Scientist: The target is MgtE, a magnesium transporter from Candidatus Desulfosporosinus infrequens, possibly just one domain of it. The starting design is a 68-residue minibinder with two helices.

Target: MREDDSDQLLNLMETEVASDLRELLEYDEGTAGRLMTTDFLVFPEENTADEVIQRLRELAPEEDYIYYLYVVDSVGRLKGVVSLRELIIASPESKINELMHTKVISVPAEEDKKQLRRIFSKYGLMALPVTGESREVIGIITVDDVLSLKR

Starting binder: DDDDDDEDDKKLKYAVRAFRIYQKIVSSLLRLLSETDDAREQRRILLAILFFSQIFEEQFFRFFFDEQ

Predicted structure:
Amino acid sequence: MREDDSDQLLNLMETEVASDLRELLEYDEGTAGRLMTTDFLVFPEENTADEVIQRLRELAPEEDYIYYLYVVDSVGRLKGVVSLRELIIASPESKINELMHTKVISVPAEEDKKQLRRIFSKYGLMALPVTGESREVIGIITVDDVLSLKR
Amino acid sequence: DDDDDDEDDKKLKYAVRAFRIYQKIVSSLLRLLSETDDAREQRRILLAILFFSQIFEEQFFRFFFDEQ
């Protein structure tokens, strides 16, 4: 027993372990890759609004990072975003790929902190997905991750 | 440029405080939603989430876009 043990341990050490893993992935200091959390939720594009709400009910005691609902295809590529408000007012049978906004702002892991602060400020975002080279979602940055004092 | 960053930092600090309040409220409501099987109570909790989400979307939007 076994490989599943390492996944469970990482989940238990979420905040500190996520920071350590980002350093181990060798992202440069002050970049999106260093700042992002890998503890994030994405939703398949064919889910219904009701399926997403039920998943949120099941996961809510363990997740504190539910701001925008990012929609992905079967290989994890970013397809769109839905807000909690939009999800709640939708018909339960509506598919989230019919609800989502497809013009989603995202950044590569190499994006630097100064540009991240500009993006959050310019667009009024609470969160920002980080994507890999094939547009797969690899992390999420929240607005408090980019805040810094200049001292 | 560094002086402009200082004013952005002040706006981001206010946004982070509002965001943390929003996070606590919505996370608590989602936890209540996970603990409730009664459909009427689930609907009330969802409406509360809707209410706070609308308030904080307006607050964040004005905070970040007041500078044109």
């Amino acid at each position: 027993m076994r490989e599943d043990d390492s996944d469970q341990l990482l989940n238990l050490m979420e905040t500190e372990v996520a920071s350590d893993l980002r350093e181990l992935l060798e992202y440069d200091e002050g970049t999106a890759g260093r700042l992002m959390t890998t503890d994030f939720l994405v939703f398949p594009e064919e889910n219904t609004a009701d399926e997403v709400i039920q998943r949120l009910r099941e996961l809510a005691p363990e997740e504190d990072y539910i701001y925008y609902l990012y929609v992905v295809d079967s290989v994890g590529r970013l397809k769109g975003v839905v807000s909690l408000r939009e999800l709640i007012i939708a018909s339960p049978e509506s598919k989230i790929n019919e609800l989502m906004h497809t013009k989603v702002i995202s950044v590569p892991a190499e994006e630097d902190k100064k540009q991240l602060r500009r993006i959050f400020s310019k667009y009024g975002l609470m969160a920002l997905p980080v994507t890999g080279e094939s547009r797969e979602v690899i992390g999420i940055i929240t607005v408090d991750d980019v805040l810094s004092l200049k001292r | 440029d560094d002086d402009d960053d200082d004013e952005d930092d002040k706006k981001l600090k206010y946004a982070v405080r509002a965001f943390r309040i929003y996070q606590k409220i919505v996370s608590s409501l989602l936890r209540l939603l996970s603990e409730t099987d009664d459909a009427r109570e689930q609907r009330r909790i969802l409406l509360a989430i809707l209410f706070f989400s609308q308030i904080f979307e307006e607050q964040f939007f004005r905070f970040f876009f007041d500078e044109q």

What is the site like?

Colleague: It mixes helices and loops, with hydrophobic target residues such as L84, I88 and M126 alongside the charged R57, R85 and R117. All structures and outcomes here come from computed predictions rather than measurements. Each step mutates the best design so far and is compared with it.

Scientist: What does S34->W do to the interaction?

Colleague: It is predicted to loosen it greatly. This first-helix serine rests against the target's R57 and P61. With tryptophan, the binder cannot be placed reliably, perhaps because the large ring has no room.

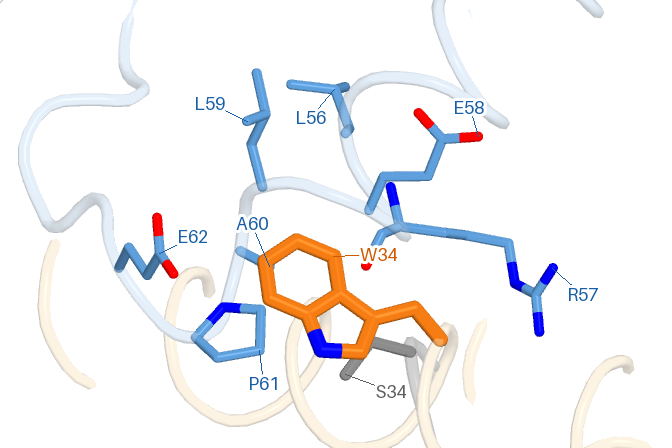
S34->W overlaid on the earlier pose near target R57 and P61, with the old side chain gray, the new one orange and target residues blue. Each close-up shows one of several predicted models, with close polar atoms joined by dashes; a bond that most other predictions lack is treated as absent in the text.

Scientist: Suppose I claim L30->F makes a better binder. Do you agree?

Colleague: Yes, it is predicted to bind better. In the first helix, leucine touches target I66, while phenylalanine reaches L56, A60 and L84. The larger ring probably fills that hydrophobic patch more fully. This mutation carries forward.

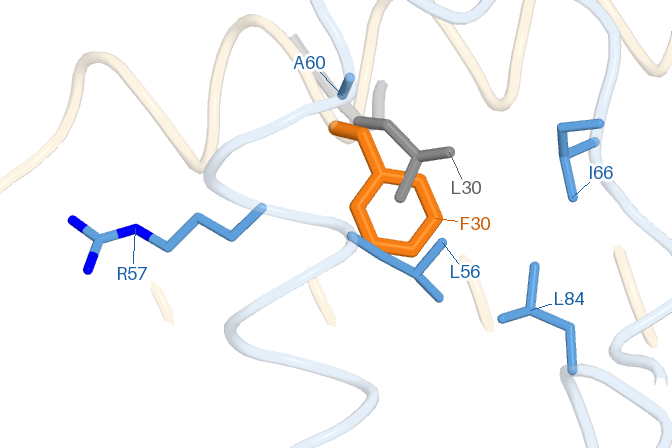
L30->F among target L56, A60, I66 and L84.

Scientist: How would you rate F61->I?

Colleague: Most likely harmful to predicted binding. This second-helix ring lies against target Y68, whereas isoleucine finds no lasting partner. Aromatic packing may matter here.

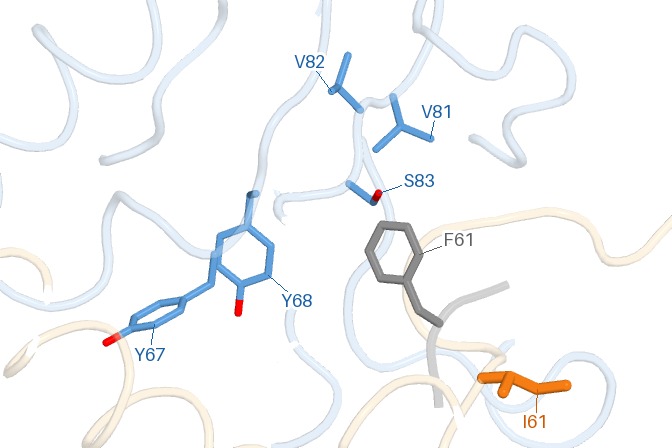
F61->I near target Y68 and V81.

Scientist: How does Q42->F affect the interaction?

Colleague: It loosens it in the prediction. The second-helix glutamine only grazes target R57. Phenylalanine packs against it, but binder S27 loses its hydrogen bond to target D64, and binder R31 leaves target P61. Those losses may outweigh the gain.

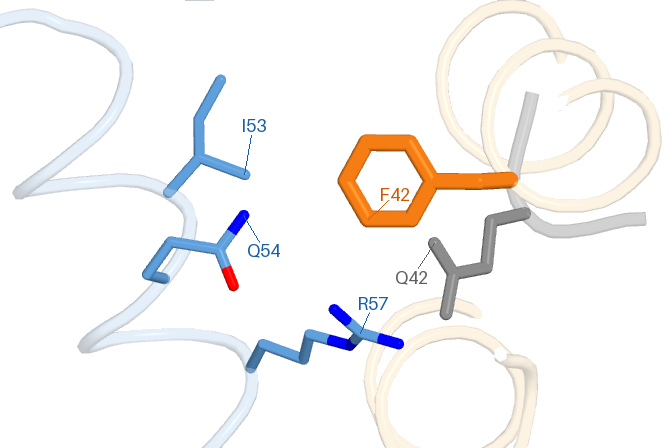
Q42->F beside target I53 and R57.

Scientist: Would you agree that I49->A improves binding?

Colleague: No, it is predicted to bind worse. The second-helix isoleucine sits against target L84 and I88, while alanine just brushes I88. Shortening it probably leaves a gap in the hydrophobic packing.

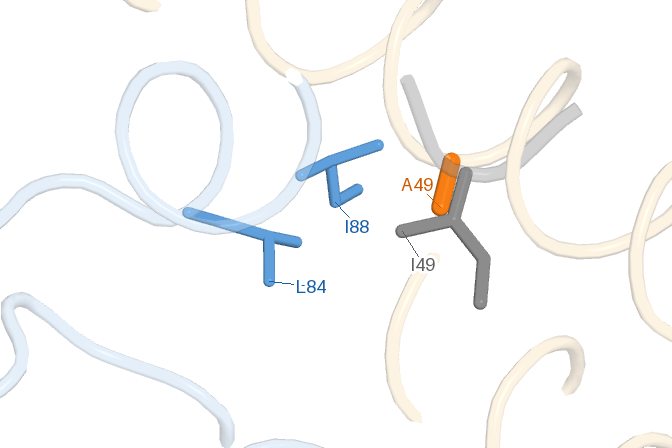
I49->A facing target L84 and I88.

Scientist: What is your rating for F64->L?

Colleague: Probably neutral for predicted binding. Late in the second helix, phenylalanine contacts target H101 and leucine contacts V81 instead. Gains and losses elsewhere seem to balance, and F64 stays.

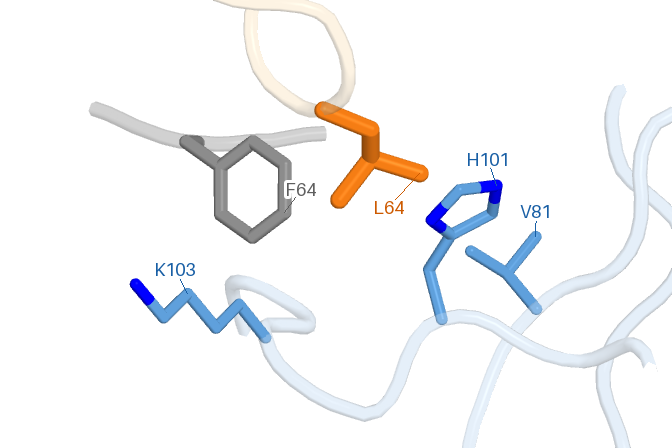
F64->L near target V81 and H101, with the old binder overlaid on the new pose.

Scientist: What happens to the interaction with E57->D?

Colleague: It is expected to loosen. This second-helix glutamate hydrogen-bonds to target S83 and forms a salt bridge with R85. Aspartate keeps the hydrogen bond and still touches R85, but the bridge disappears, plausibly because the shorter side chain cannot position its charge.

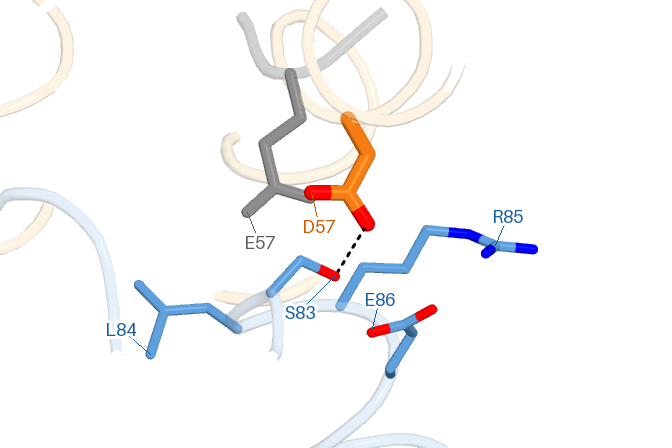
E57->D beside target S83 and R85.

Scientist: Say I claim F61->V binds better. Agree or disagree?

Colleague: Disagree; the computed binding is worse. Like isoleucine, valine gives up the contact with target Y68 without a steady replacement. Both results suggest that smaller, branched side chains lack the ring's reach.

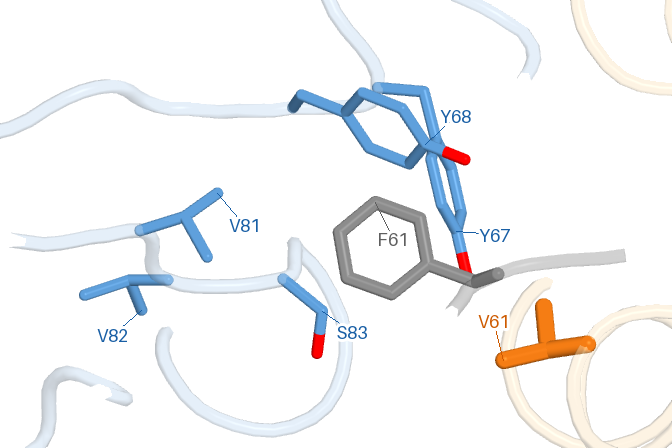
F61->V near target Y68 and V81.

Scientist: How does L50->A rate?

Colleague: Most likely beneficial for predicted binding. The second-helix leucine touches target R85, I88 and I89. Alanine keeps R85 and I88, and binder L46 gains target I53. Less bulk may let the helix settle better, though other contacts are lost. A50 joins F30 in the best design so far.

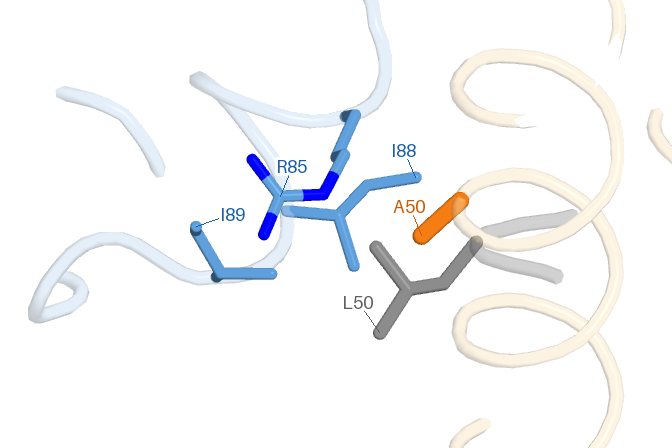
L50->A facing target R85, I88 and I89.

Scientist: What does F30->G do to the interaction?

Colleague: It loosens it sharply in the prediction. The ring now rests on target L56, I66 and L84. Glycine holds none of them, and the binder shifts. With phenylalanine also beating leucine, this position appears to need hydrophobic bulk.

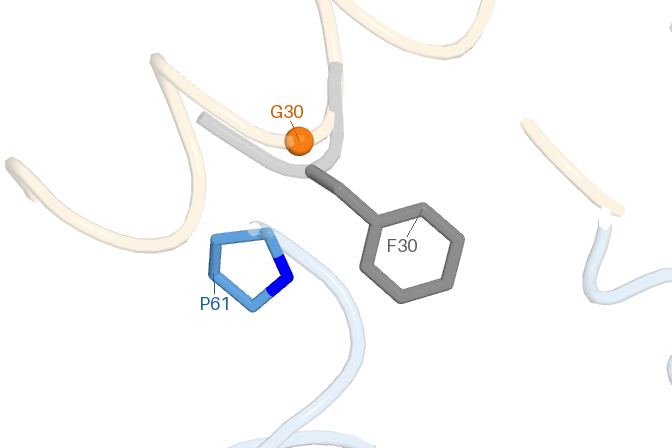
F30->G near target P61, with the old binder overlaid on the new pose.

Scientist: Is it fair to claim D5->E is an improvement?

Colleague: No, predicted binding is about equal. Near the start of the first helix, aspartate skims target R118 and glutamate skims R151. Neither engages firmly, and D5 stays.

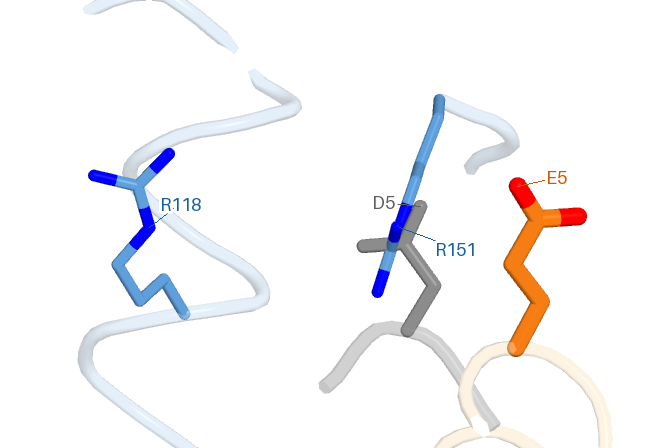
D5->E near target R118 and R151.

Scientist: How do you judge K13->P?

Colleague: Probably harmful to modelled binding. The lysine's contact with target L147 vanishes. Nearby, binder D9 and L12 let go of target R117, and binder D8 loses its hydrogen bond to target S121. Proline lacks a backbone amide hydrogen and may distort the first helix.

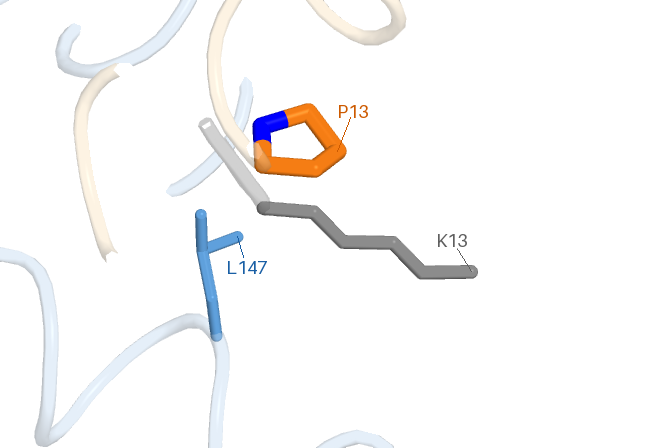
K13->P beside target L147.

Scientist: What is the effect of Q23->N?

Colleague: Nothing notable; the predicted interaction holds. The first-helix glutamine packs against target Y65 and Y67 and hydrogen-bonds to Y67, which the shorter asparagine hardly reaches. Those contacts seem dispensable, but with no gain, Q23 stays.

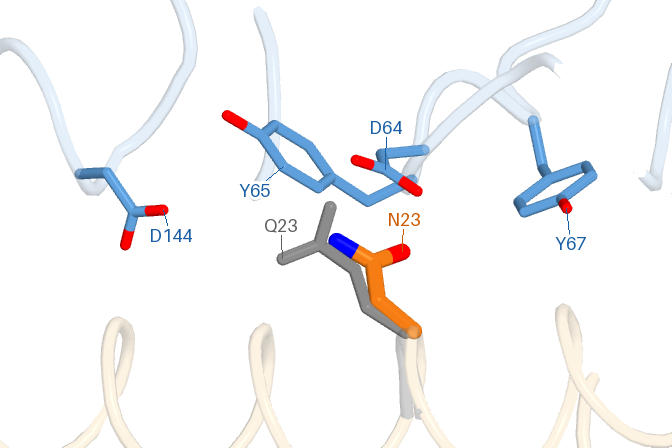
Q23->N near target Y65 and Y67.

Scientist: Suppose I say E57->Q binds better. Do you agree?

Colleague: No, it is expected to bind worse. Glutamate's hydrogen bond to target S83 is replaced by bonds to Y68 and the G124 backbone, plus packing on M126. The pose shifts, and binder I49 leaves target L84. Given the aspartate result, both length and charge probably matter.

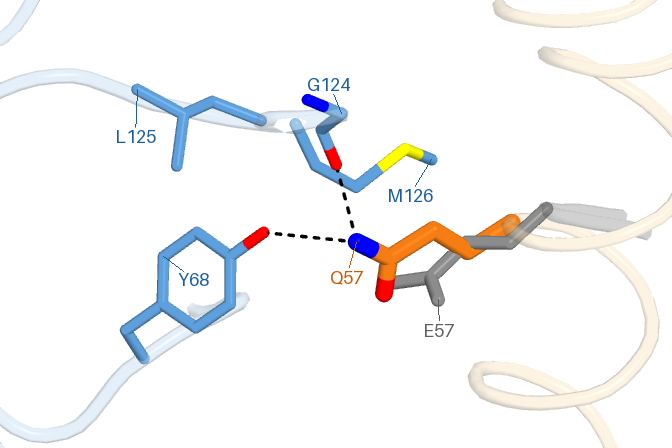
E57->Q near target Y68, G124 and M126, with the old binder overlaid on the new pose.

Scientist: What rating does L46->I get?

Colleague: Most likely very harmful to predicted binding. The second-helix leucine spans target I53 and I88, while isoleucine keeps only I88. Binder T36 also loses its backbone hydrogen bond to target R57. Branching closer to the backbone may fit poorly, though the contacts don't fully explain so large a drop.

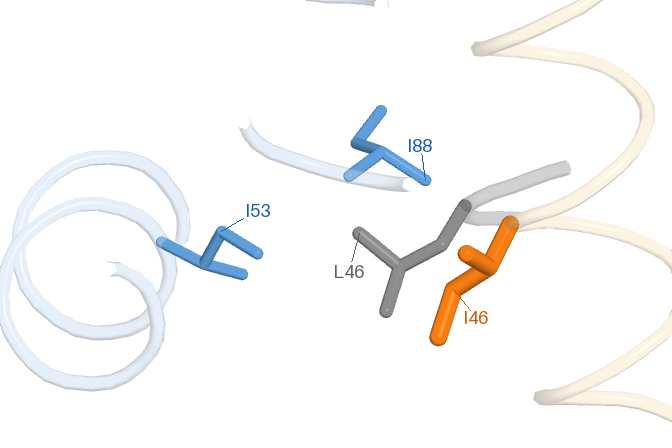
L46->I beside target I53 and I88.

Scientist: What does E67->S do to the interaction?

Colleague: Little; it holds in the prediction. Neither residue has a consistent target partner from the binder's tail, so E67 stays.

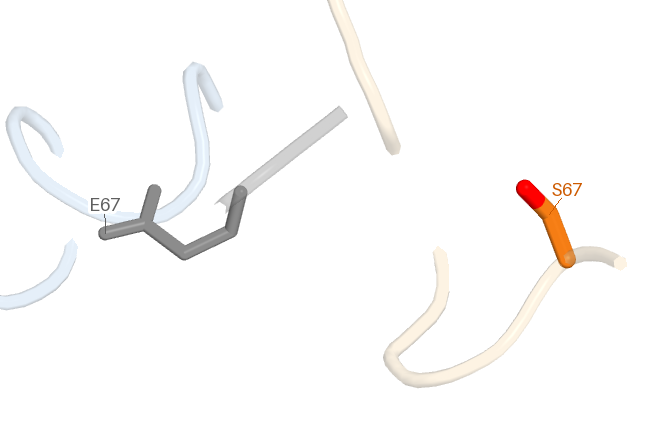
E67->S with the old binder overlaid on the new pose and no target residue close enough to draw.

Scientist: If I claim D8->I makes a better binder, do you agree?

Colleague: Yes, predicted binding improves, and we keep it. The first-helix aspartate forms a salt bridge with target R118 and a hydrogen bond with S121. Isoleucine instead packs against R117, R118 and S121, plausibly using the arginines' hydrocarbon stems. The pose also shifts, bringing binder F56 onto target Y67 and M126, so the benefit may not be purely local.

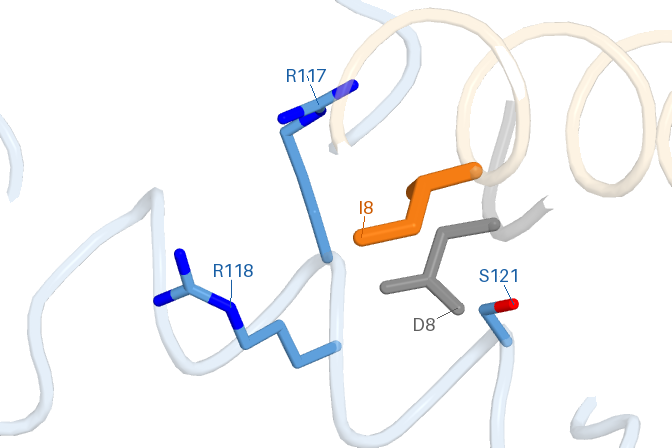
D8->I among target R117, R118 and S121.

Scientist: Which design is best overall?

Colleague: The one carrying D8->I + L30->F + L50->A. It is predicted to bind far better than the start, with a confidently modelled interface.

Final binder: DDDDDDEIDKKLKYAVRAFRIYQKIVSSLFRLLSETDDAREQRRILLAIAFFSQIFEEQFFRFFFDEQ

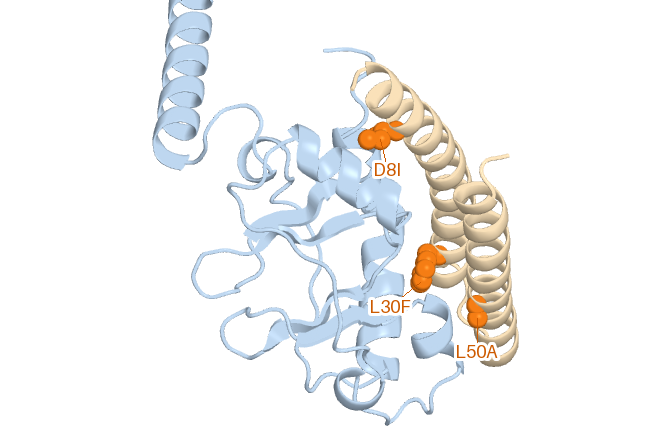
The final complex, with the target pale blue, the binder pale orange and the side chains that differ from the start as orange spheres.

Scientist: So what does this target want from a binder?

Colleague: The predictions favor hydrophobic side chains sized to each spot. Binder position 30 suits a large ring against target L56, A60 and L84. Around target I88, the binder does best with leucine at 46, isoleucine at 49 and a small alanine at 50. Isoleucine at 8 suits the surface by target R117 and R118.

They also favor glutamate at binder position 57 and phenylalanine at 61, although both were tested before the last pose shift. Binder D9, R20 and D37 form modelled salt bridges with target R117, D144 and R57, respectively, but were never varied. Binder positions 5, 23, 64 and 67 tolerate the substitutions tried.

The predictions argue against bulky rings at binder positions 34 and 42, proline at 13, shrinking 30, 49 or 61, and even the conservative-looking swaps tried at 46 and 57.